The starting design was a 78-residue helical minibinder that lay with its first, second and fourth helices against the target, an M48B family peptidase from Gammaproteobacteria (possibly a single domain of it). All structures and binding outcomes described here were computed, not measured.

Target sequence: MDSGNQVASKSSKYGKRLAKIAKALGNNINGTPVNYKVYMTSDVNAWAMANGCVRVYSGLMDMMNDNEIEGVLGHELGHVALGTRWLK

Starting binder sequence: SRERRLVRYFRNPNNLSSFGRRVRRYAESEGLNPDEAERRFIRDVRRGVKRAEEEGDYEEFRKAIVQFFRAMAGYLFN

Predicted complex (target, then binder):
Amino acid sequence: MDSGNQVASKSSKYGKRLAKIAKALGNNINGTPVNYKVYMTSDVNAWAMANGCVRVYSGLMDMMNDNEIEGVLGHELGHVALGTRWLK
Amino acid sequence: SRERRLVRYFRNPNNLSSFGRRVRRYAESEGLNPDEAERRFIRDVRRGVKRAEEEGDYEEFRKAIVQFFRAMAGYLFN
Repeated sequence: MDSGNQVASKSSKYGKRLAKIAKALGNNINGTPVNYKVYMTSDVNAWAMANGCVRVYSGLMDMMNDNEIEGVLGHELGHVALGTRWLK
Repeated sequence: SRERRLVRYFRNPNNLSSFGRRVRRYAESEGLNPDEAERRFIRDVRRGVKRAEEEGDYEEFRKAIVQFFRAMAGYLFN
């Protein structure tokens, strides 16, 4: 799942920002553990998978404040909870 | 610097066209006109970049793009 991407360390500013966001969003949805990682890339993306993996690109984090990222990821997590995220 | 990063990202034609293809893909999956969705996105973003650079409205452009990302969050996944 993380293959082909460098994961930001938890001690990096991206890792620290995501930890704060994850605390606000929670680490469990309907009994599924949710894990959060930042991928180090200049591109712009974020997603959540049914297995509880949440990923965000550092390029997106460079362009948005923590509350805005929380809003994007919260919407993604809503889809995980509903099971509609995996049509593809 | 954050307010100008999105302008710079989308000013790059490769980034704009690549993101336009994501918009097209999601329009196809939703039964919408993919050509129109892609063209509208590219046109609107180009206009927004031009306005931001001419009038200094970088934060206004950034916030508009963030609202678009939030609205599209359910359509950005694979």

On binder helix 1, R2, R5 and L6 lined target residues D62 to N65, while Y9 reached target D43, V44 and M63. Binder F19 and R22, on helix 2, met target V44. On helix 4, binder R62 and V66 sat at target M63, M64 and E68, binder F69 at target V44 and L60, and binder A73 and G74 at target H75 and E76. Each mutant carried one binder mutation, made in the best design so far and compared with it.

R70→Q replaced a helix 4 arginine that only grazed target G71, V72 and H75. It was predicted to improve binding and was carried forward. The glutamine hydrogen-bonded to the backbone of target E68, and binder A73 gained contact with target V72. A shorter, neutral side chain probably fitted better against this target helix.

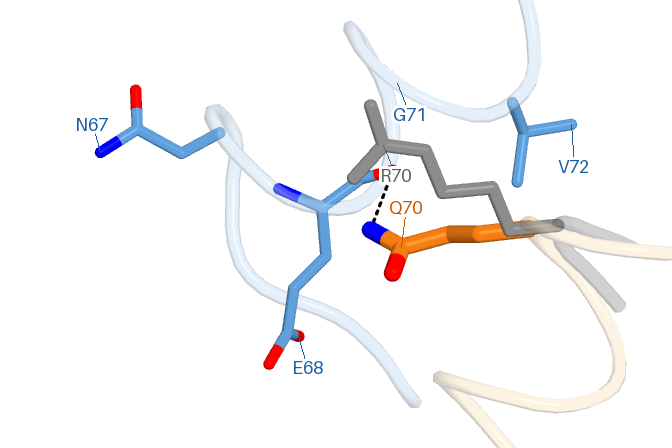
R70→Q beside target N67, E68, G71 and V72, with the old side chain gray, the new one orange and target residues blue. Only one of the repeated predictions is pictured each time, with dashes for its possible hydrogen bonds; only those that persist from model to model count as bonds in the text.

F69→Y added a hydroxyl to the helix 4 ring that rested on target V44 and L60. The predicted outcome for target engagement was a large loss. The tyrosine hydrogen-bonded to the backbone of target A46 and touched target L60, M64 and V72, but the binder shifted. This largely nonpolar site seemingly could not take a hydroxyl without rearrangement.

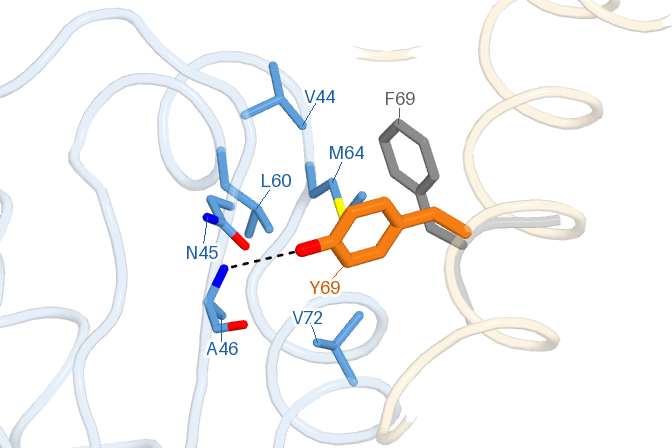
F69→Y among target V44, N45, A46, L60, M64 and V72.

N14→R changed a helix 2 residue with no persistent target contact. For modelled binding it was a probable wash, and it was not kept. The arginine found no steady partner either, which likely explained the indifference.

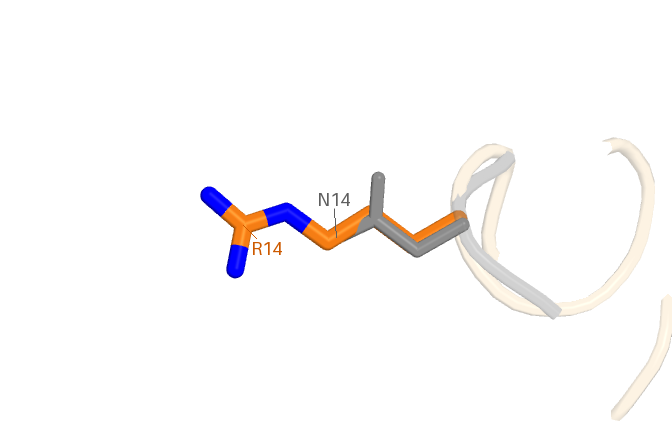
N14→R, with no target residue near enough to draw.

F69→L put a smaller aliphatic group in place of the ring on target V44 and L60. It weakened predicted binding. Leucine only brushed target L60, M64 and V72, suggesting that the site needed bulk as well as hydrophobicity.

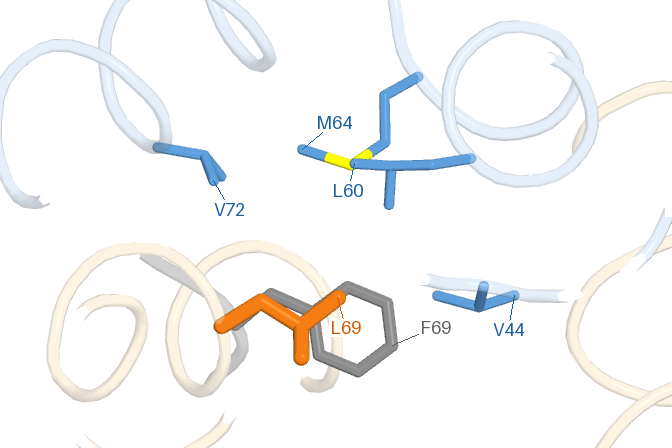
F69→L with target V44, L60, M64 and V72.

R62→M replaced the helix 4 arginine that formed a salt bridge with target E68 and a hydrogen bond to the backbone of target M63. The computed result was a large loss of engagement. The binder could not be placed reliably, perhaps because methionine, though long and flexible, could supply neither polar interaction.

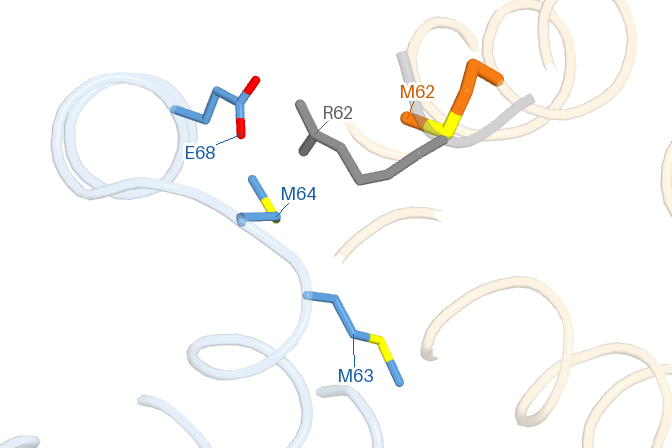
R62→M laid onto the earlier pose, with target M63, M64 and E68.

R62→F exchanged the same link to target M63 and E68 for an aromatic ring. The prediction was a probable severe impairment. No dependable binding mode emerged, so bulk appeared to be no substitute for the charged guanidinium group.

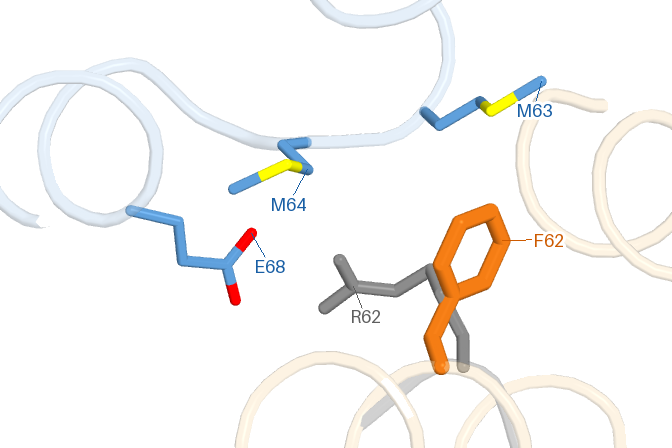
R62→F superposed on the earlier pose, near target M63, M64 and E68.

R22→M removed the helix 2 arginine that paired with target D43 and hydrogen-bonded to the backbone of target V44. It greatly weakened predicted binding, and the binder's placement became uncertain. Like binder R62, this arginine may have acted as an anchor by holding a carboxylate and the nearby backbone at once.

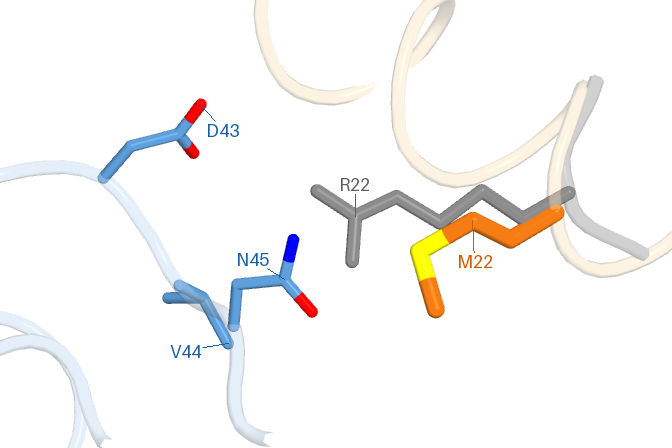
R22→M laid onto the earlier pose, with target D43, V44 and N45.

Y9→V shortened the helix 1 residue that hydrogen-bonded to target D43 and lay against target D43, V44 and M63. The outcome for modelled engagement was a loss. Valine retained only target V44, and the binder moved. New hydrogen bonds from binder R2 and R22 apparently did not make up for the tyrosine's reach and hydroxyl.

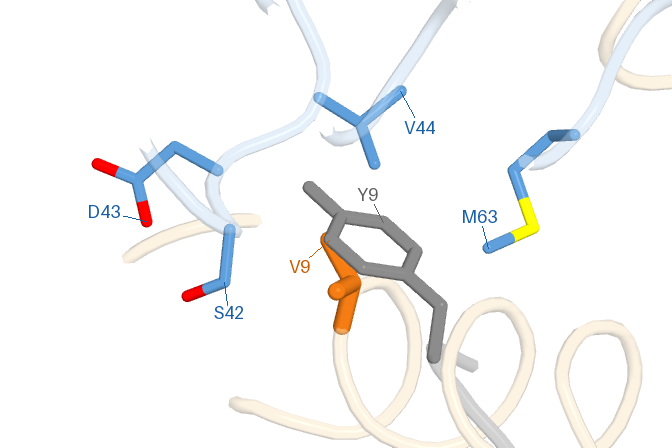
Y9→V with target S42, D43, V44 and M63.

R62→Y offered a hydroxyl-bearing ring in place of the arginine bonded to target M63 and E68. Modelling indicated a probable major impairment and gave no trustworthy pose. A hydrogen-bond donor without positive charge seemed insufficient here.

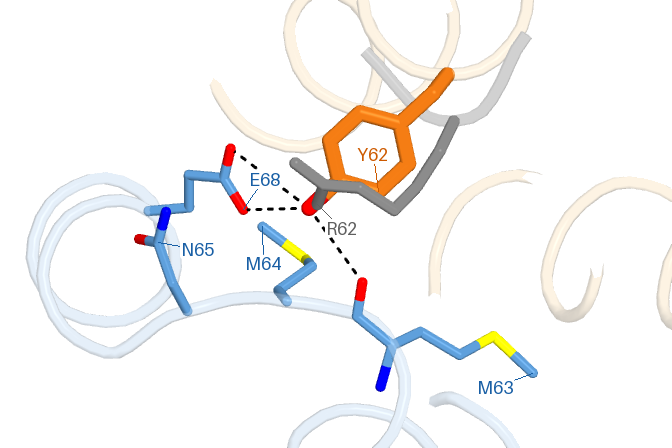
R62→Y with target M63, M64, N65 and E68.

V66→S put a small polar residue on helix 4 where valine had nestled against target M64 and E68. It was predicted to weaken binding. Serine scarcely reached either residue, and binder Q70 traded its hydrogen bond for contact with target G71 and V72. Lost nonpolar packing was the likely cost.

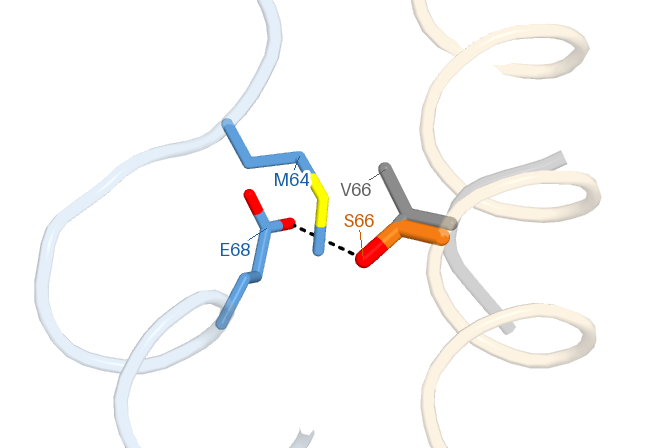
V66→S facing target M64 and E68.

F77→Y added a hydroxyl to a ring in the binder's C-terminal loop, which in the best design so far contacted target V44, N45 and V72. The predicted effect on engagement was a large loss. Tyrosine left that site and lay against target K88, possibly because the hydroxyl was costly to bury or had no room.

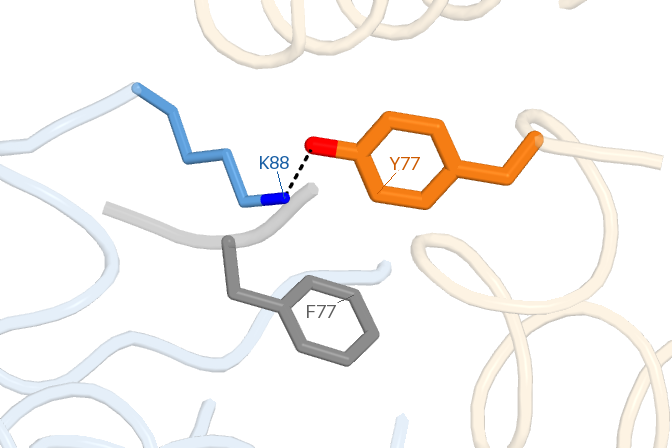
F77→Y with target K88, the old binder laid onto the new pose.

R62→I placed a branched hydrophobic residue where arginine had bonded to target M63 and E68. The computed effect was a probable severe impairment. The pose was again unresolved, consistent with a need for the arginine's polar contacts.

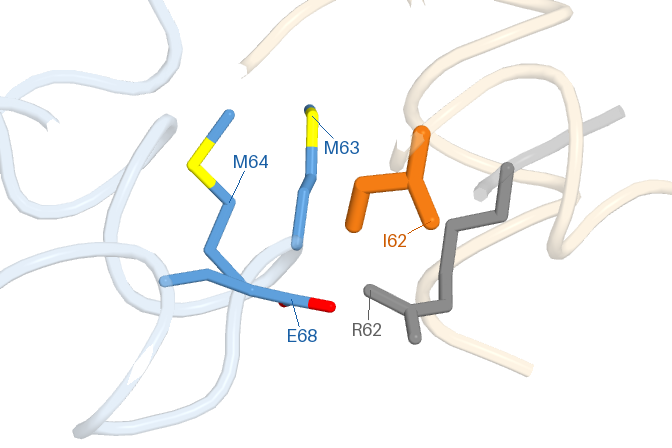
R62→I superposed on the earlier pose, beside target M63, M64 and E68.

R2→D reversed the charge of a helix 1 residue that lay along target M63, M64 and N65, close to the like charge of target R17. It weakened modelled binding. Aspartate made no lasting contact, although binder R5 gained a salt bridge with target D62. The long arginine's packing probably outweighed any repulsion it caused.

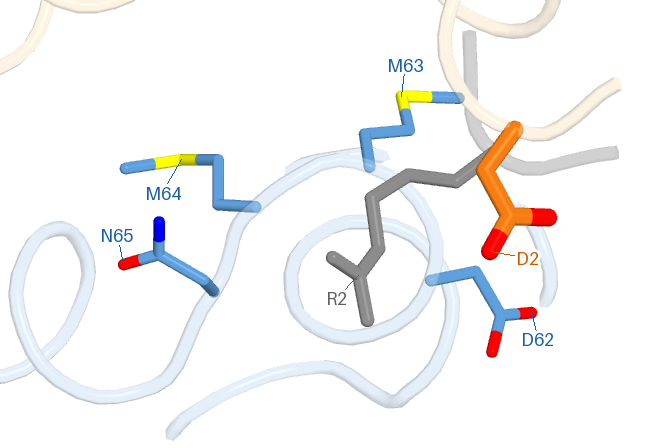
R2→D with target D62, M63, M64 and N65.

R62→D introduced an acid at the position that had held target E68 and the M63 backbone. The outcome for predicted engagement was a large loss. Aspartate had no steady partner, and binder Y9 lost its hydrogen bond to target D43. Repulsion from target E68 may have compounded the loss of the arginine.

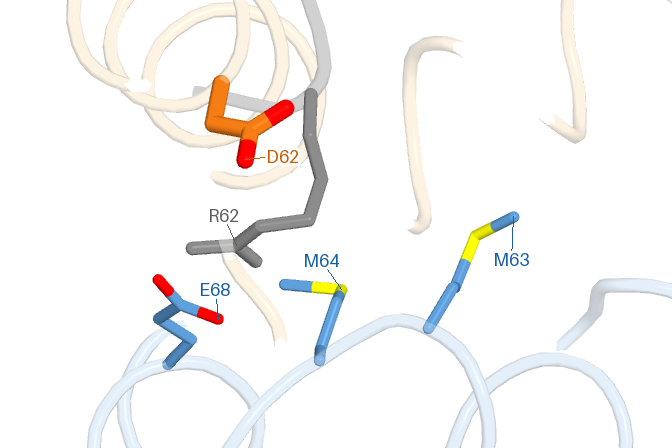
R62→D near target M63, M64 and E68.

G74→P replaced a glycine near the end of helix 4 that made backbone hydrogen bonds with target H75 and E76. The prediction was a probable large improvement, and this mutant, which retained R70→Q, became the best design so far. Proline packed against target H75 and H79. Binder Q70 gained a backbone hydrogen bond with target H75 and binder Y75 reached target H79, while binder A73 lost contact with target V72 and H75. The proline ring plausibly gave the histidines a surface to rest on and restrained a flexible stretch of backbone.

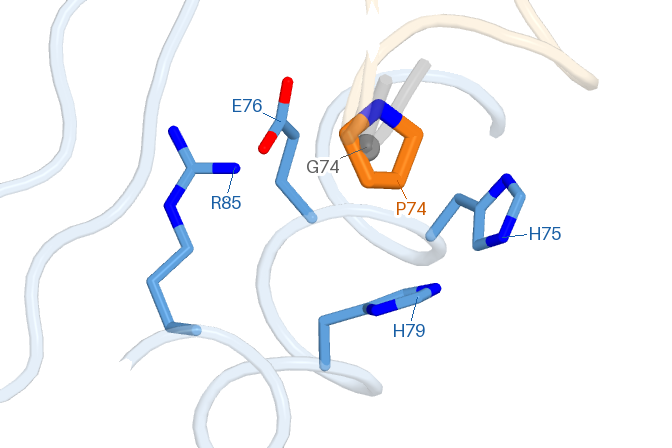
G74→P with target H75, E76, H79 and R85.

S18→R lengthened a helix 2 residue that had no consistent target contact. It was predicted to weaken binding greatly. The arginine formed a salt bridge with target D43, and binder Y75 lost contact with target H79. These changes did not readily explain so large a loss, though competition with binder R22 for the same acid was possible.

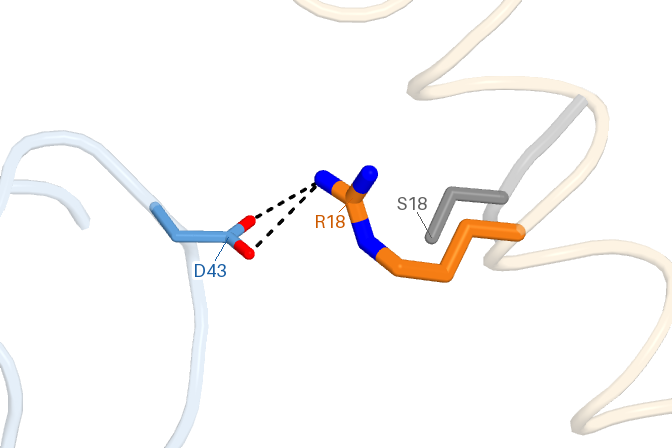
S18→R beside target D43.

N78→Q extended the binder's terminal residue, which made a backbone hydrogen bond with target N45. The outcome for computed engagement was essentially no change, and asparagine was retained. The bond persisted, presumably because it did not depend on side-chain length.

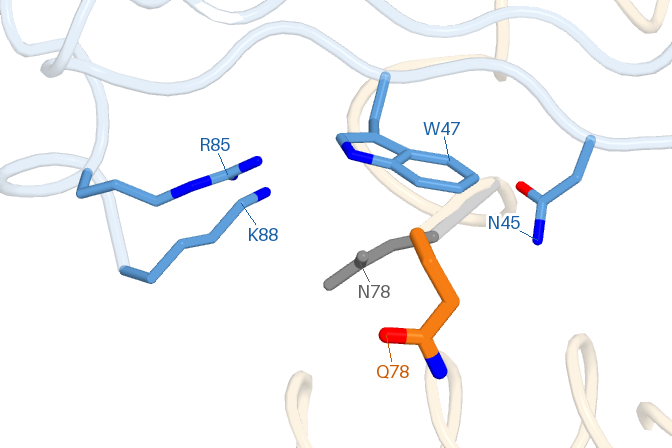
N78→Q with target N45, W47, R85 and K88.

F77→P removed the loop phenylalanine, by then in contact with target V44, N45, A46, L60 and V72. Modelling pointed to a probable major impairment. Proline touched only target W47, the binder shifted, and binder P74 and Y75 lost their histidine contacts. As with tyrosine, vacating the phenylalanine's site was the likely cause.

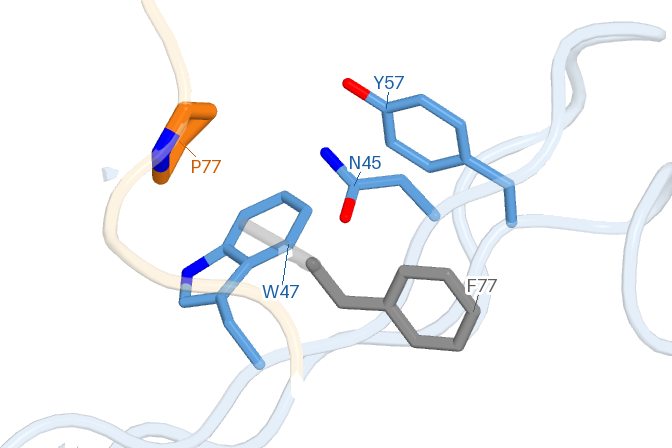
F77→P with target N45, W47 and Y57, the old binder laid onto the new pose.

F69→Y, now in the design containing G74→P, altered the ring seated on target V44 and L60. It greatly weakened predicted binding. Tyrosine kept both contacts, added target M64 and hydrogen-bonded to the backbone of target V44, but binder R2 withdrew from target M64 and N65. In both backgrounds, accommodating the hydroxyl seemed to cost more than its hydrogen bond returned.

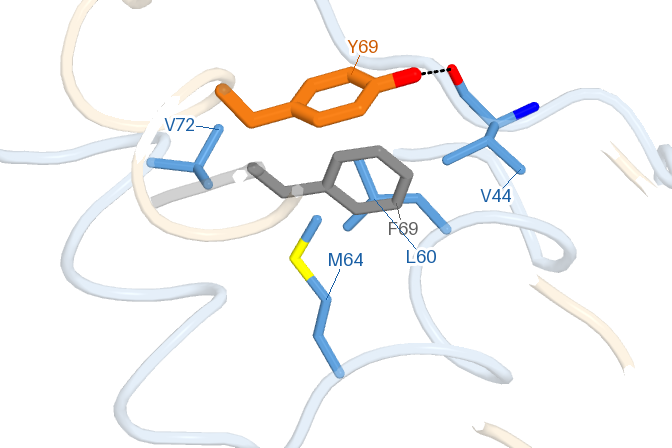
F69→Y among target V44, L60, M64 and V72.

The best design overall was R70→Q/G74→P. It was predicted to bind far better than the starting design, and its interface was modelled with confidence.

Final binder sequence: SRERRLVRYFRNPNNLSSFGRRVRRYAESEGLNPDEAERRFIRDVRRGVKRAEEEGDYEEFRKAIVQFFQAMAPYLFN

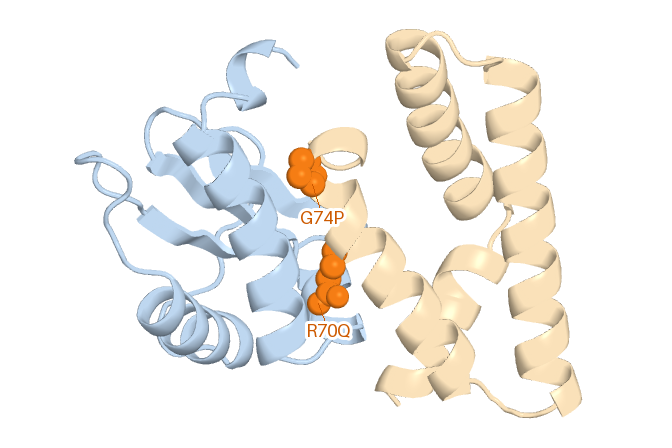
The final complex, with the target pale blue, the binder pale orange and the R70→Q/G74→P side chains as orange spheres.

For this target, the predictions favored a nonpolar center flanked by polar anchors. At the center, they preferred phenylalanine at binder positions 69 and 77, against the patch around target V44 and L60, and valine at 66, against target M64 and E68. The anchors were arginines at binder positions 22 and 62, each pairing with a target acid (D43 and E68, respectively) while bonding to nearby backbone. Helix 1 did better with tyrosine at 9, spanning target D43 to M63, and with a long arginine at 2, despite the neighboring positive charge. The gains came along helix 4, from a neutral hydrogen-bonding glutamine at 70 and a compact proline at 74 against target H75 and H79.

The predictions disfavored replacing either anchor arginine, adding a hydroxyl to or removing either central ring, shrinking binder positions 9 or 66, and placing an acid at 2 or an arginine at 18. The substitutions tried at binder positions 14 and 78 made little difference. An added hydrogen bond or salt bridge was not enough in itself to improve predicted binding, since several mutants gained one while giving up established contacts and fared worse.